The target is a DUF1311 domain-containing protein from Acinetobacter.

Target sequence: MKKFLISFLVSCPIIAYADYSTYFNKCSDESTGITSEILDCIGLEIDYQDDRLNKAYKKLQQQLTKSEKLKLRDEQRAWIKTRDRNVNQIYKTQDGTRADINGRSLYLELTMKQANKLERRIK

Starting antibody Fv, with heavy (HC) and light (LC) chains each numbered sequentially: VH: QVQLQQSGAELMKPGASVKISCKATGYTFTSYAIEWVKQRPGHGLEWIGEISPRYDETNYNEKFKGKATFTADTSSNTAYMQLSSLTSEDSAVYYCARGEGYPPIGLHYWGQGTSVTVSS VL: DIKMTQSPSSMYASLGERVTITCKASQDIKDDLSWFQQKPGKSPKTLIYRADLLLDGVPSRFSGSGSGQDYSLTISSLEYEDMGIYYCLQDRNLPWTFGSGTKLEIK

All structures and binding effects described here were computed, and none was measured.

The first design made the mutation HC P103->F, and predicted affinity was higher. In this CDR-H3 position, proline had rested against the target's Y57, R73, Q76 and R77. Phenylalanine kept Y57 and Q76 and traded the arginines for I80, a plausible partner for a nonpolar ring. Although LC D91 lost a backbone hydrogen bond to target R73, this design became the parent, the base for further mutations.

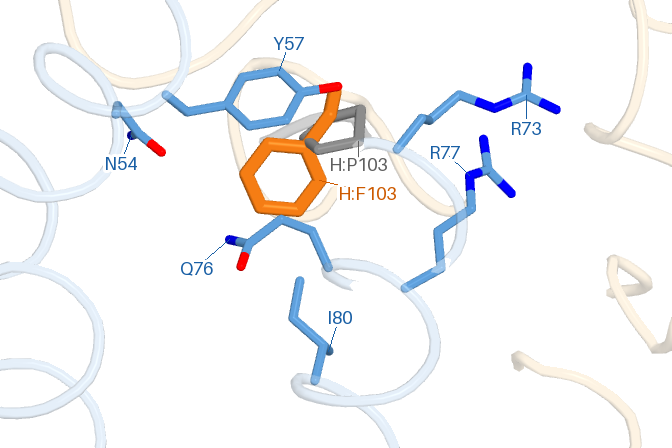
HC P103->F near target Y57, Q76 and I80, with the old side chain in gray, the new one in orange and target residues in blue. Throughout, dashed lines are the polar contacts of just the one model drawn; the text counts only contacts that most of the models share.

Pairing LC Y49->D with LC R50->K sent computed binding sharply down. The framework tyrosine had hydrogen-bonded to target D84, whereas aspartate found no steady partner. Next door in CDR-L2, arginine had lain against target R77 and K81, with a backbone hydrogen bond to K81; lysine only packed on I80 and K81. Placing an acid near D84 may have hurt, but the two effects could not be separated.

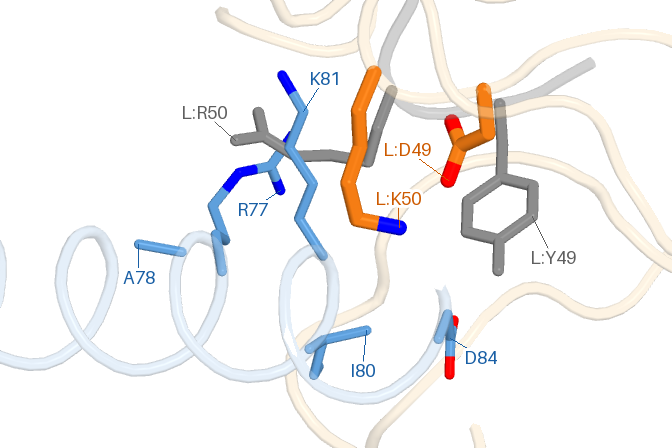
LC Y49->D and LC R50->K with target R77, I80, K81 and D84.

LC R92->K, in CDR-L3, was strongly disfavored by the calculation. Arginine had formed a salt bridge with target D74 and a backbone hydrogen bond to R73. Lysine preserved the charge, yet the model could not place the antibody reliably, leaving no contacts to explain the drop.

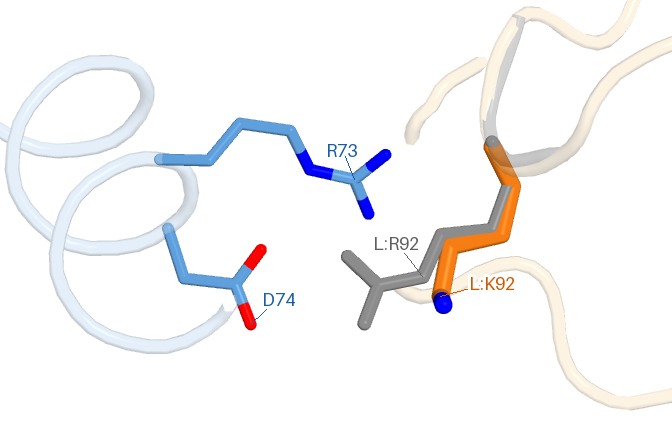
LC R92->K laid onto the parent's pose, beside target R73 and D74.

With HC Y102->I and LC L53->E together, predicted affinity was lower. In CDR-H3, isoleucine kept the tyrosine's contacts with target N54, Y57 and K58 but missed target L53. In CDR-L2, leucine had leaned on target K81 and R85, which glutamate only grazed despite its complementary charge. LC D31 also lost its salt bridge to K81. Poorer packing at either site could have been responsible.

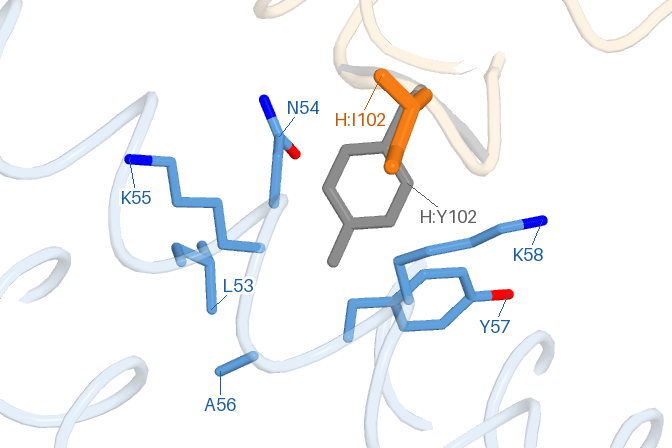
HC Y102->I with target L53, N54, Y57 and K58.

LC R92->L made the antibody much less likely to bind, by the model. Leucine cannot reproduce arginine's salt bridge to target D74, but as with lysine, no trustworthy pose emerged and the cause remained unclear.

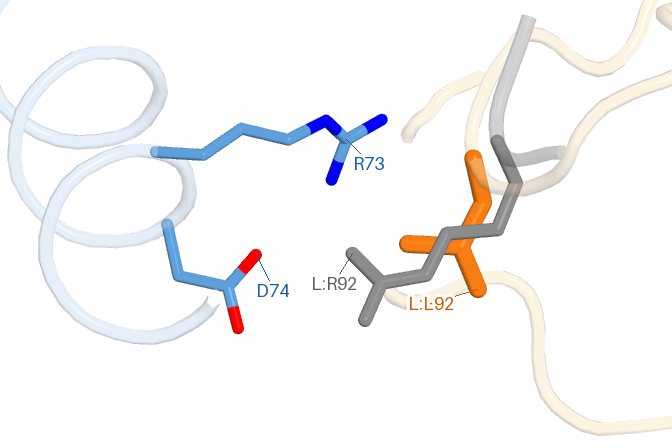
LC R92->L with target R73 and D74.

The CDR-H3 pair HC P104->N and HC H108->F was predicted to be beneficial. Asparagine kept proline's backbone hydrogen bond to target R77, and neither residue at HC 108 made lasting contact with the target. The visible gains were at HC F103, which added packing on target L53 and a backbone hydrogen bond to R77. The loop may have settled differently, though neither mutation could be credited alone. Both were carried forward.

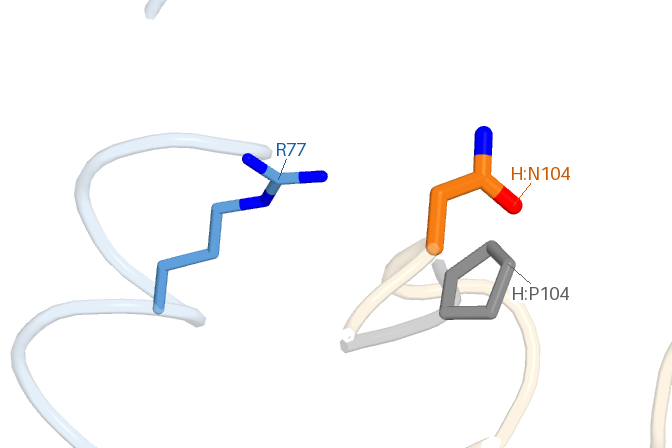
HC P104->N beside target R77.

Computed binding went down with LC L53->Y. Leucine had touched target K81, while tyrosine also reached D84 and R85 and hydrogen-bonded to the D84 backbone. However, LC D31 lost its salt bridge to K81, which may have outweighed the added contacts.

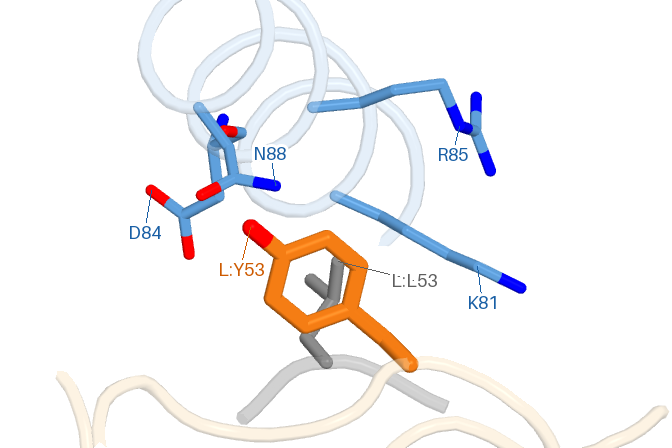
LC L53->Y among target K81, D84, R85 and N88.

The calculation disfavored the combination of HC S31->K and LC D31->I, each in its chain's first CDR. Serine had hydrogen-bonded to target D51 and, through backbone, to N54; lysine gave these up for packing on D51 and a salt bridge and hydrogen bond to D47. On the LC, isoleucine reduced the salt bridge with target K81 to simple packing. The new ion pair apparently did not repay the lost polar contacts.

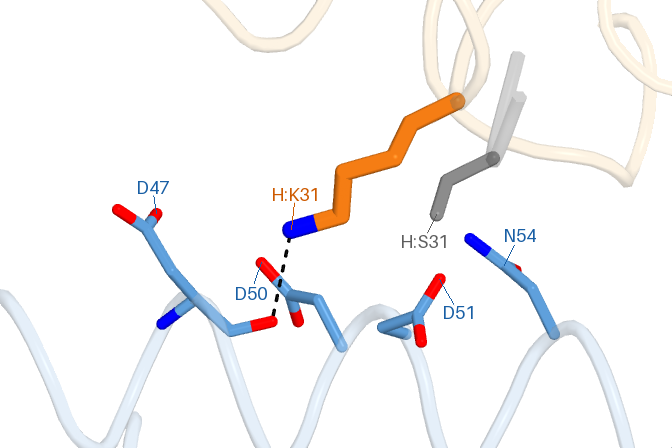
HC S31->K with target D47, D50, D51 and N54.

HC F103->A raised predicted affinity. The ring had touched target L53, Y57, Q76 and I80, whereas alanine packed only on Q76 and R77 and kept the backbone hydrogen bond to R77. HC T28 and HC Y32 gained hydrogen bonds to target D51 and N54, respectively, while HC R54 lost its D51 salt bridge. Neighboring HC Y102 now lay against target L53, W79 and I80, suggesting that it benefited from the vacated space. This design became the parent.

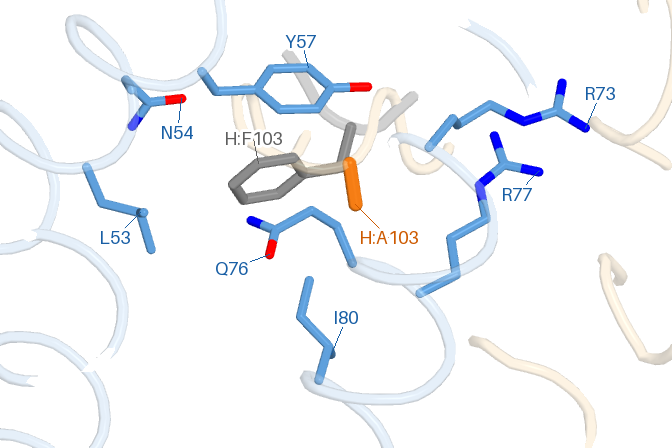
HC F103->A with target L53, Y57, Q76, R77 and I80.

HC Y102->F was predicted to be deleterious. In this parent, the tyrosine had hydrogen-bonded to target D50, R83 and Y107. Phenylalanine retained much of the packing, including target L53, Y57, W79 and I80, but lost those bonds. Because the two side chains differ only by a hydroxyl, that group probably mattered here.

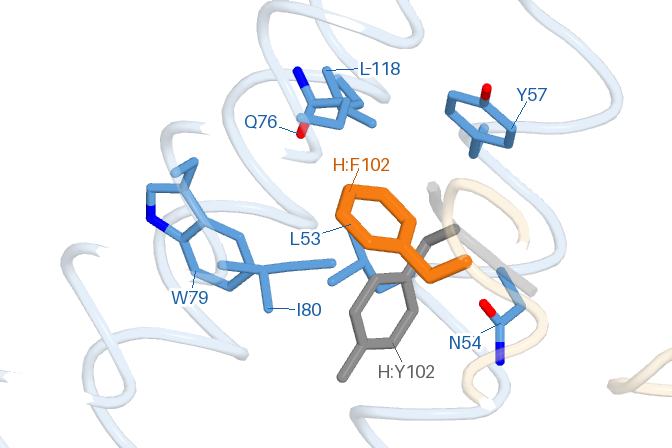
HC Y102->F among target L53, N54, Y57, W79 and I80.

After LC D52->W, in CDR-L2, the antibody was less likely to bind, by the model. Aspartate had formed salt bridges with target K81 and R85, while tryptophan merely rested on R85. LC R50 also lost its backbone hydrogen bond to K81. This basic patch seemed to prefer an opposite charge to a large ring.

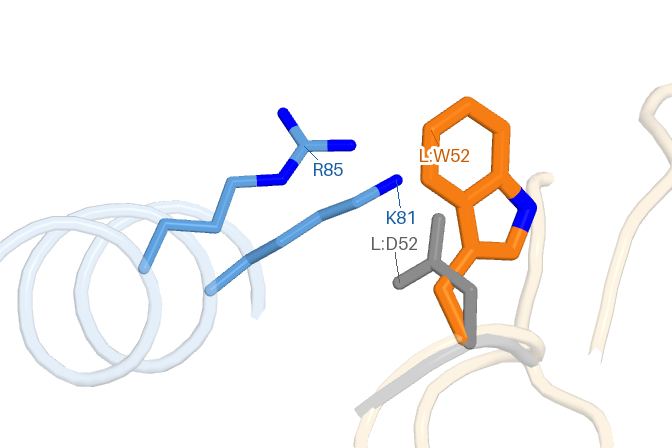
LC D52->W beside target K81 and R85.

Together, HC Y55->Q and LC R92->S were predicted to be neutral, and the parent was retained. In CDR-H2, tyrosine had packed on target Q62, and glutamine only brushed K58 and Q62. Serine lost the salt bridge to target D74 but kept the backbone hydrogen bond to R73, and LC D32 gained a salt bridge to R73. The D74 bridge was thus dispensable in this setting, so its loss alone seems an unlikely explanation for the lysine and leucine results.

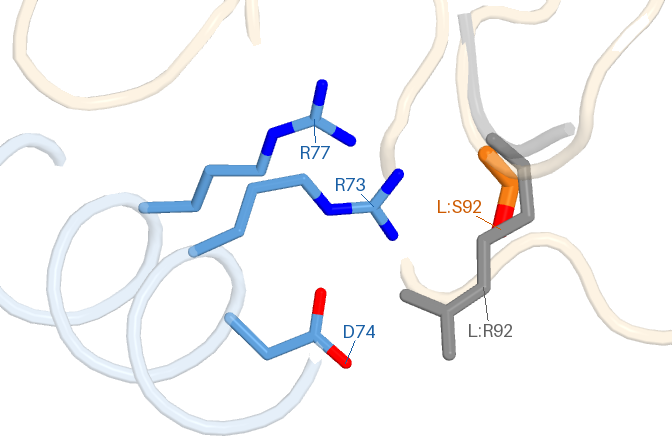
LC R92->S with target R73, D74 and R77.

Predicted affinity fell with HC Y102->M. Methionine still touched target L53, N54, Y57 and Q76, but it lost tyrosine's packing on W79 and I80 and its hydrogen bonds to D50, R83 and Y107. A flexible nonpolar chain seemed a poor substitute for a ring with a polar tip.

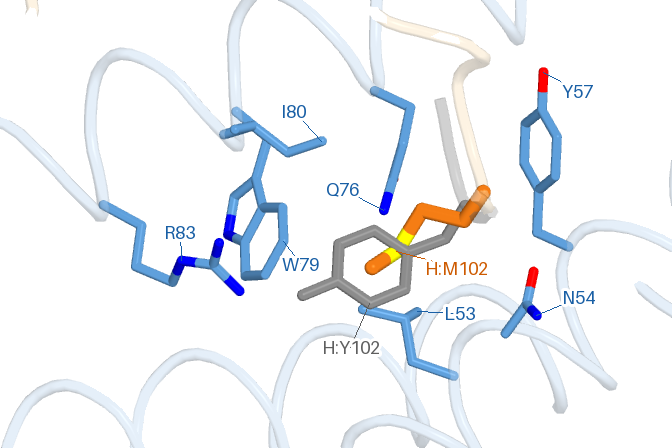
HC Y102->M with target L53, N54, Y57, W79, I80 and R83.

Combining HC G101->V with HC N104->Y brought computed binding down. Valine replaced glycine's backbone hydrogen bond to target N54 with packing. Tyrosine kept the backbone bond to target R77 but lost the hydrogen bond to Y57 and the packing on Y57 and R73 that asparagine made in this parent. HC Y102 also shed contacts with target D50 and Q76, so the added bulk at either site may have disturbed the loop.

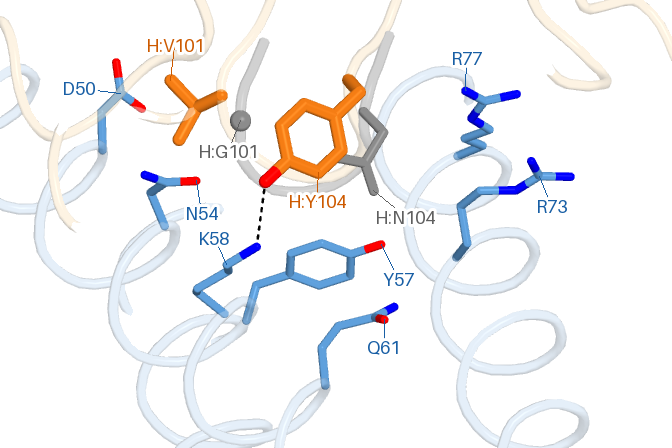
HC G101->V and HC N104->Y with target N54, Y57, R73 and R77.

HC Y32->H with HC A103->E was favored by the calculation, and the pose shifted. In CDR-H1, histidine hydrogen-bonded to target D50 where tyrosine had bonded to N54. Glutamate went beyond alanine's contacts with target Q76 and R77, instead packing on Y57 and R73, hydrogen-bonding to Y57 and forming a salt bridge with R77. HC T28 moved its hydrogen bonding from target D51 to D47. An acid suits this arginine-rich spot, although the gain could have come from either mutation or the new pose. Both mutations entered the parent.

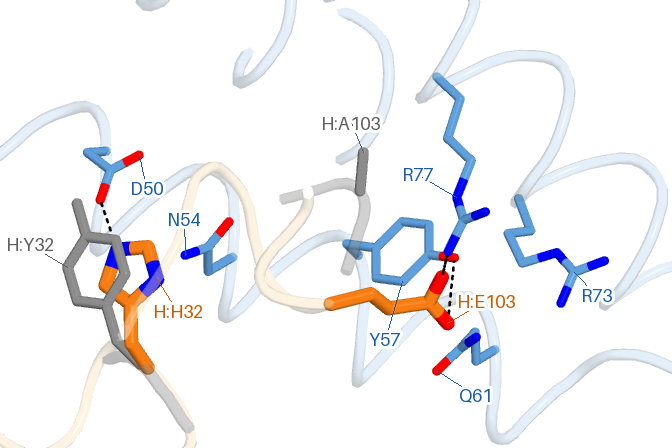
HC Y32->H and HC A103->E with target D50, N54, Y57, R73 and R77, the old binder laid onto the new pose.

HC Y102->G with LC D52->R was predicted to be severely deleterious, and no reliable pose was found. Glycine removed a ring that now lay against target N54, Y57 and K58. Arginine put a positive charge where aspartate had paired with target K81 and R85. Either change could plausibly have done the damage.

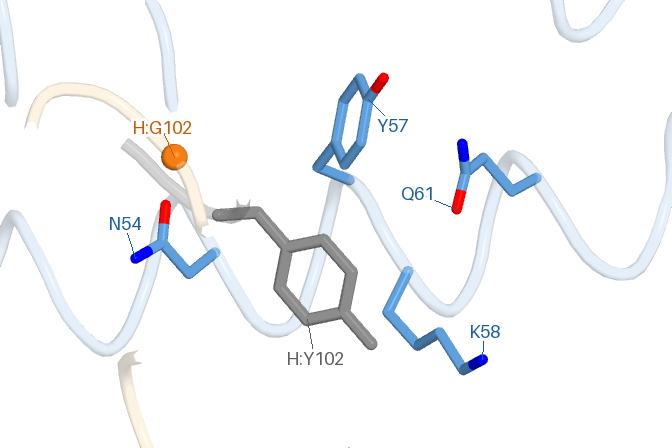
HC Y102->G laid onto the parent's pose, with target N54, Y57 and K58.

The best design overall carried HC Y32->H, P103->E, P104->N and H108->F, with the LC unchanged. Its predicted affinity was far higher than that of the starting antibody, and its interface was modelled with confidence.

Final sequence: VH: QVQLQQSGAELMKPGASVKISCKATGYTFTSHAIEWVKQRPGHGLEWIGEISPRYDETNYNEKFKGKATFTADTSSNTAYMQLSSLTSEDSAVYYCARGEGYENIGLFYWGQGTSVTVSS VL: DIKMTQSPSSMYASLGERVTITCKASQDIKDDLSWFQQKPGKSPKTLIYRADLLLDGVPSRFSGSGSGQDYSLTISSLEYEDMGIYYCLQDRNLPWTFGSGTKLEIK

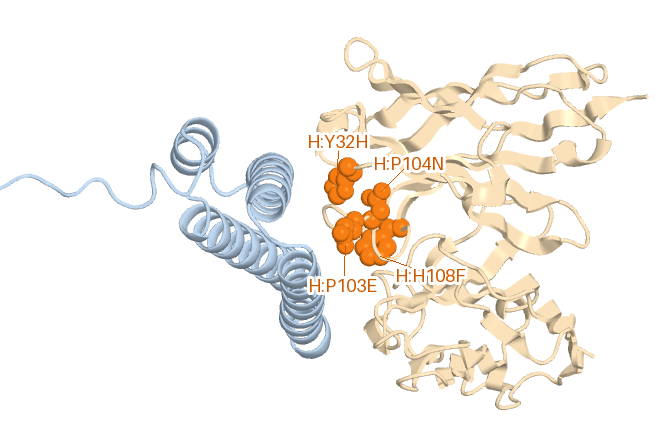
The final complex, with the target in pale blue, the antibody in pale orange and side chains that differ from the start as orange spheres.

Against this helical surface, the predictions favor acids facing the target's basic residues: HC E103, LC D32 and LC D91 at R77, LC D52 at K81 and R85, HC E100 at R83 and HC E57 at K58. The target's acidic D47, D50 and D51 are met by HC T28, H32 and R54, and its D84 by LC Y49. Several of these pairings were never varied, so their support is structural only.

In CDR-H3, the predictions favor tyrosine at HC 102, where every replacement lowered computed binding, alone or in a pair. HC 103 is more adaptable, with alanine preferred to phenylalanine, and glutamate better still when accompanied by HC H32. They also favor keeping leucine at LC 53 and arginine at LC 92, where serine was tolerated in a pair but lysine and leucine were not. The changes to avoid, by the model, are removing the acid at LC 52, adding bulk at HC 101 and 104 together, and introducing LC D49 with LC K50.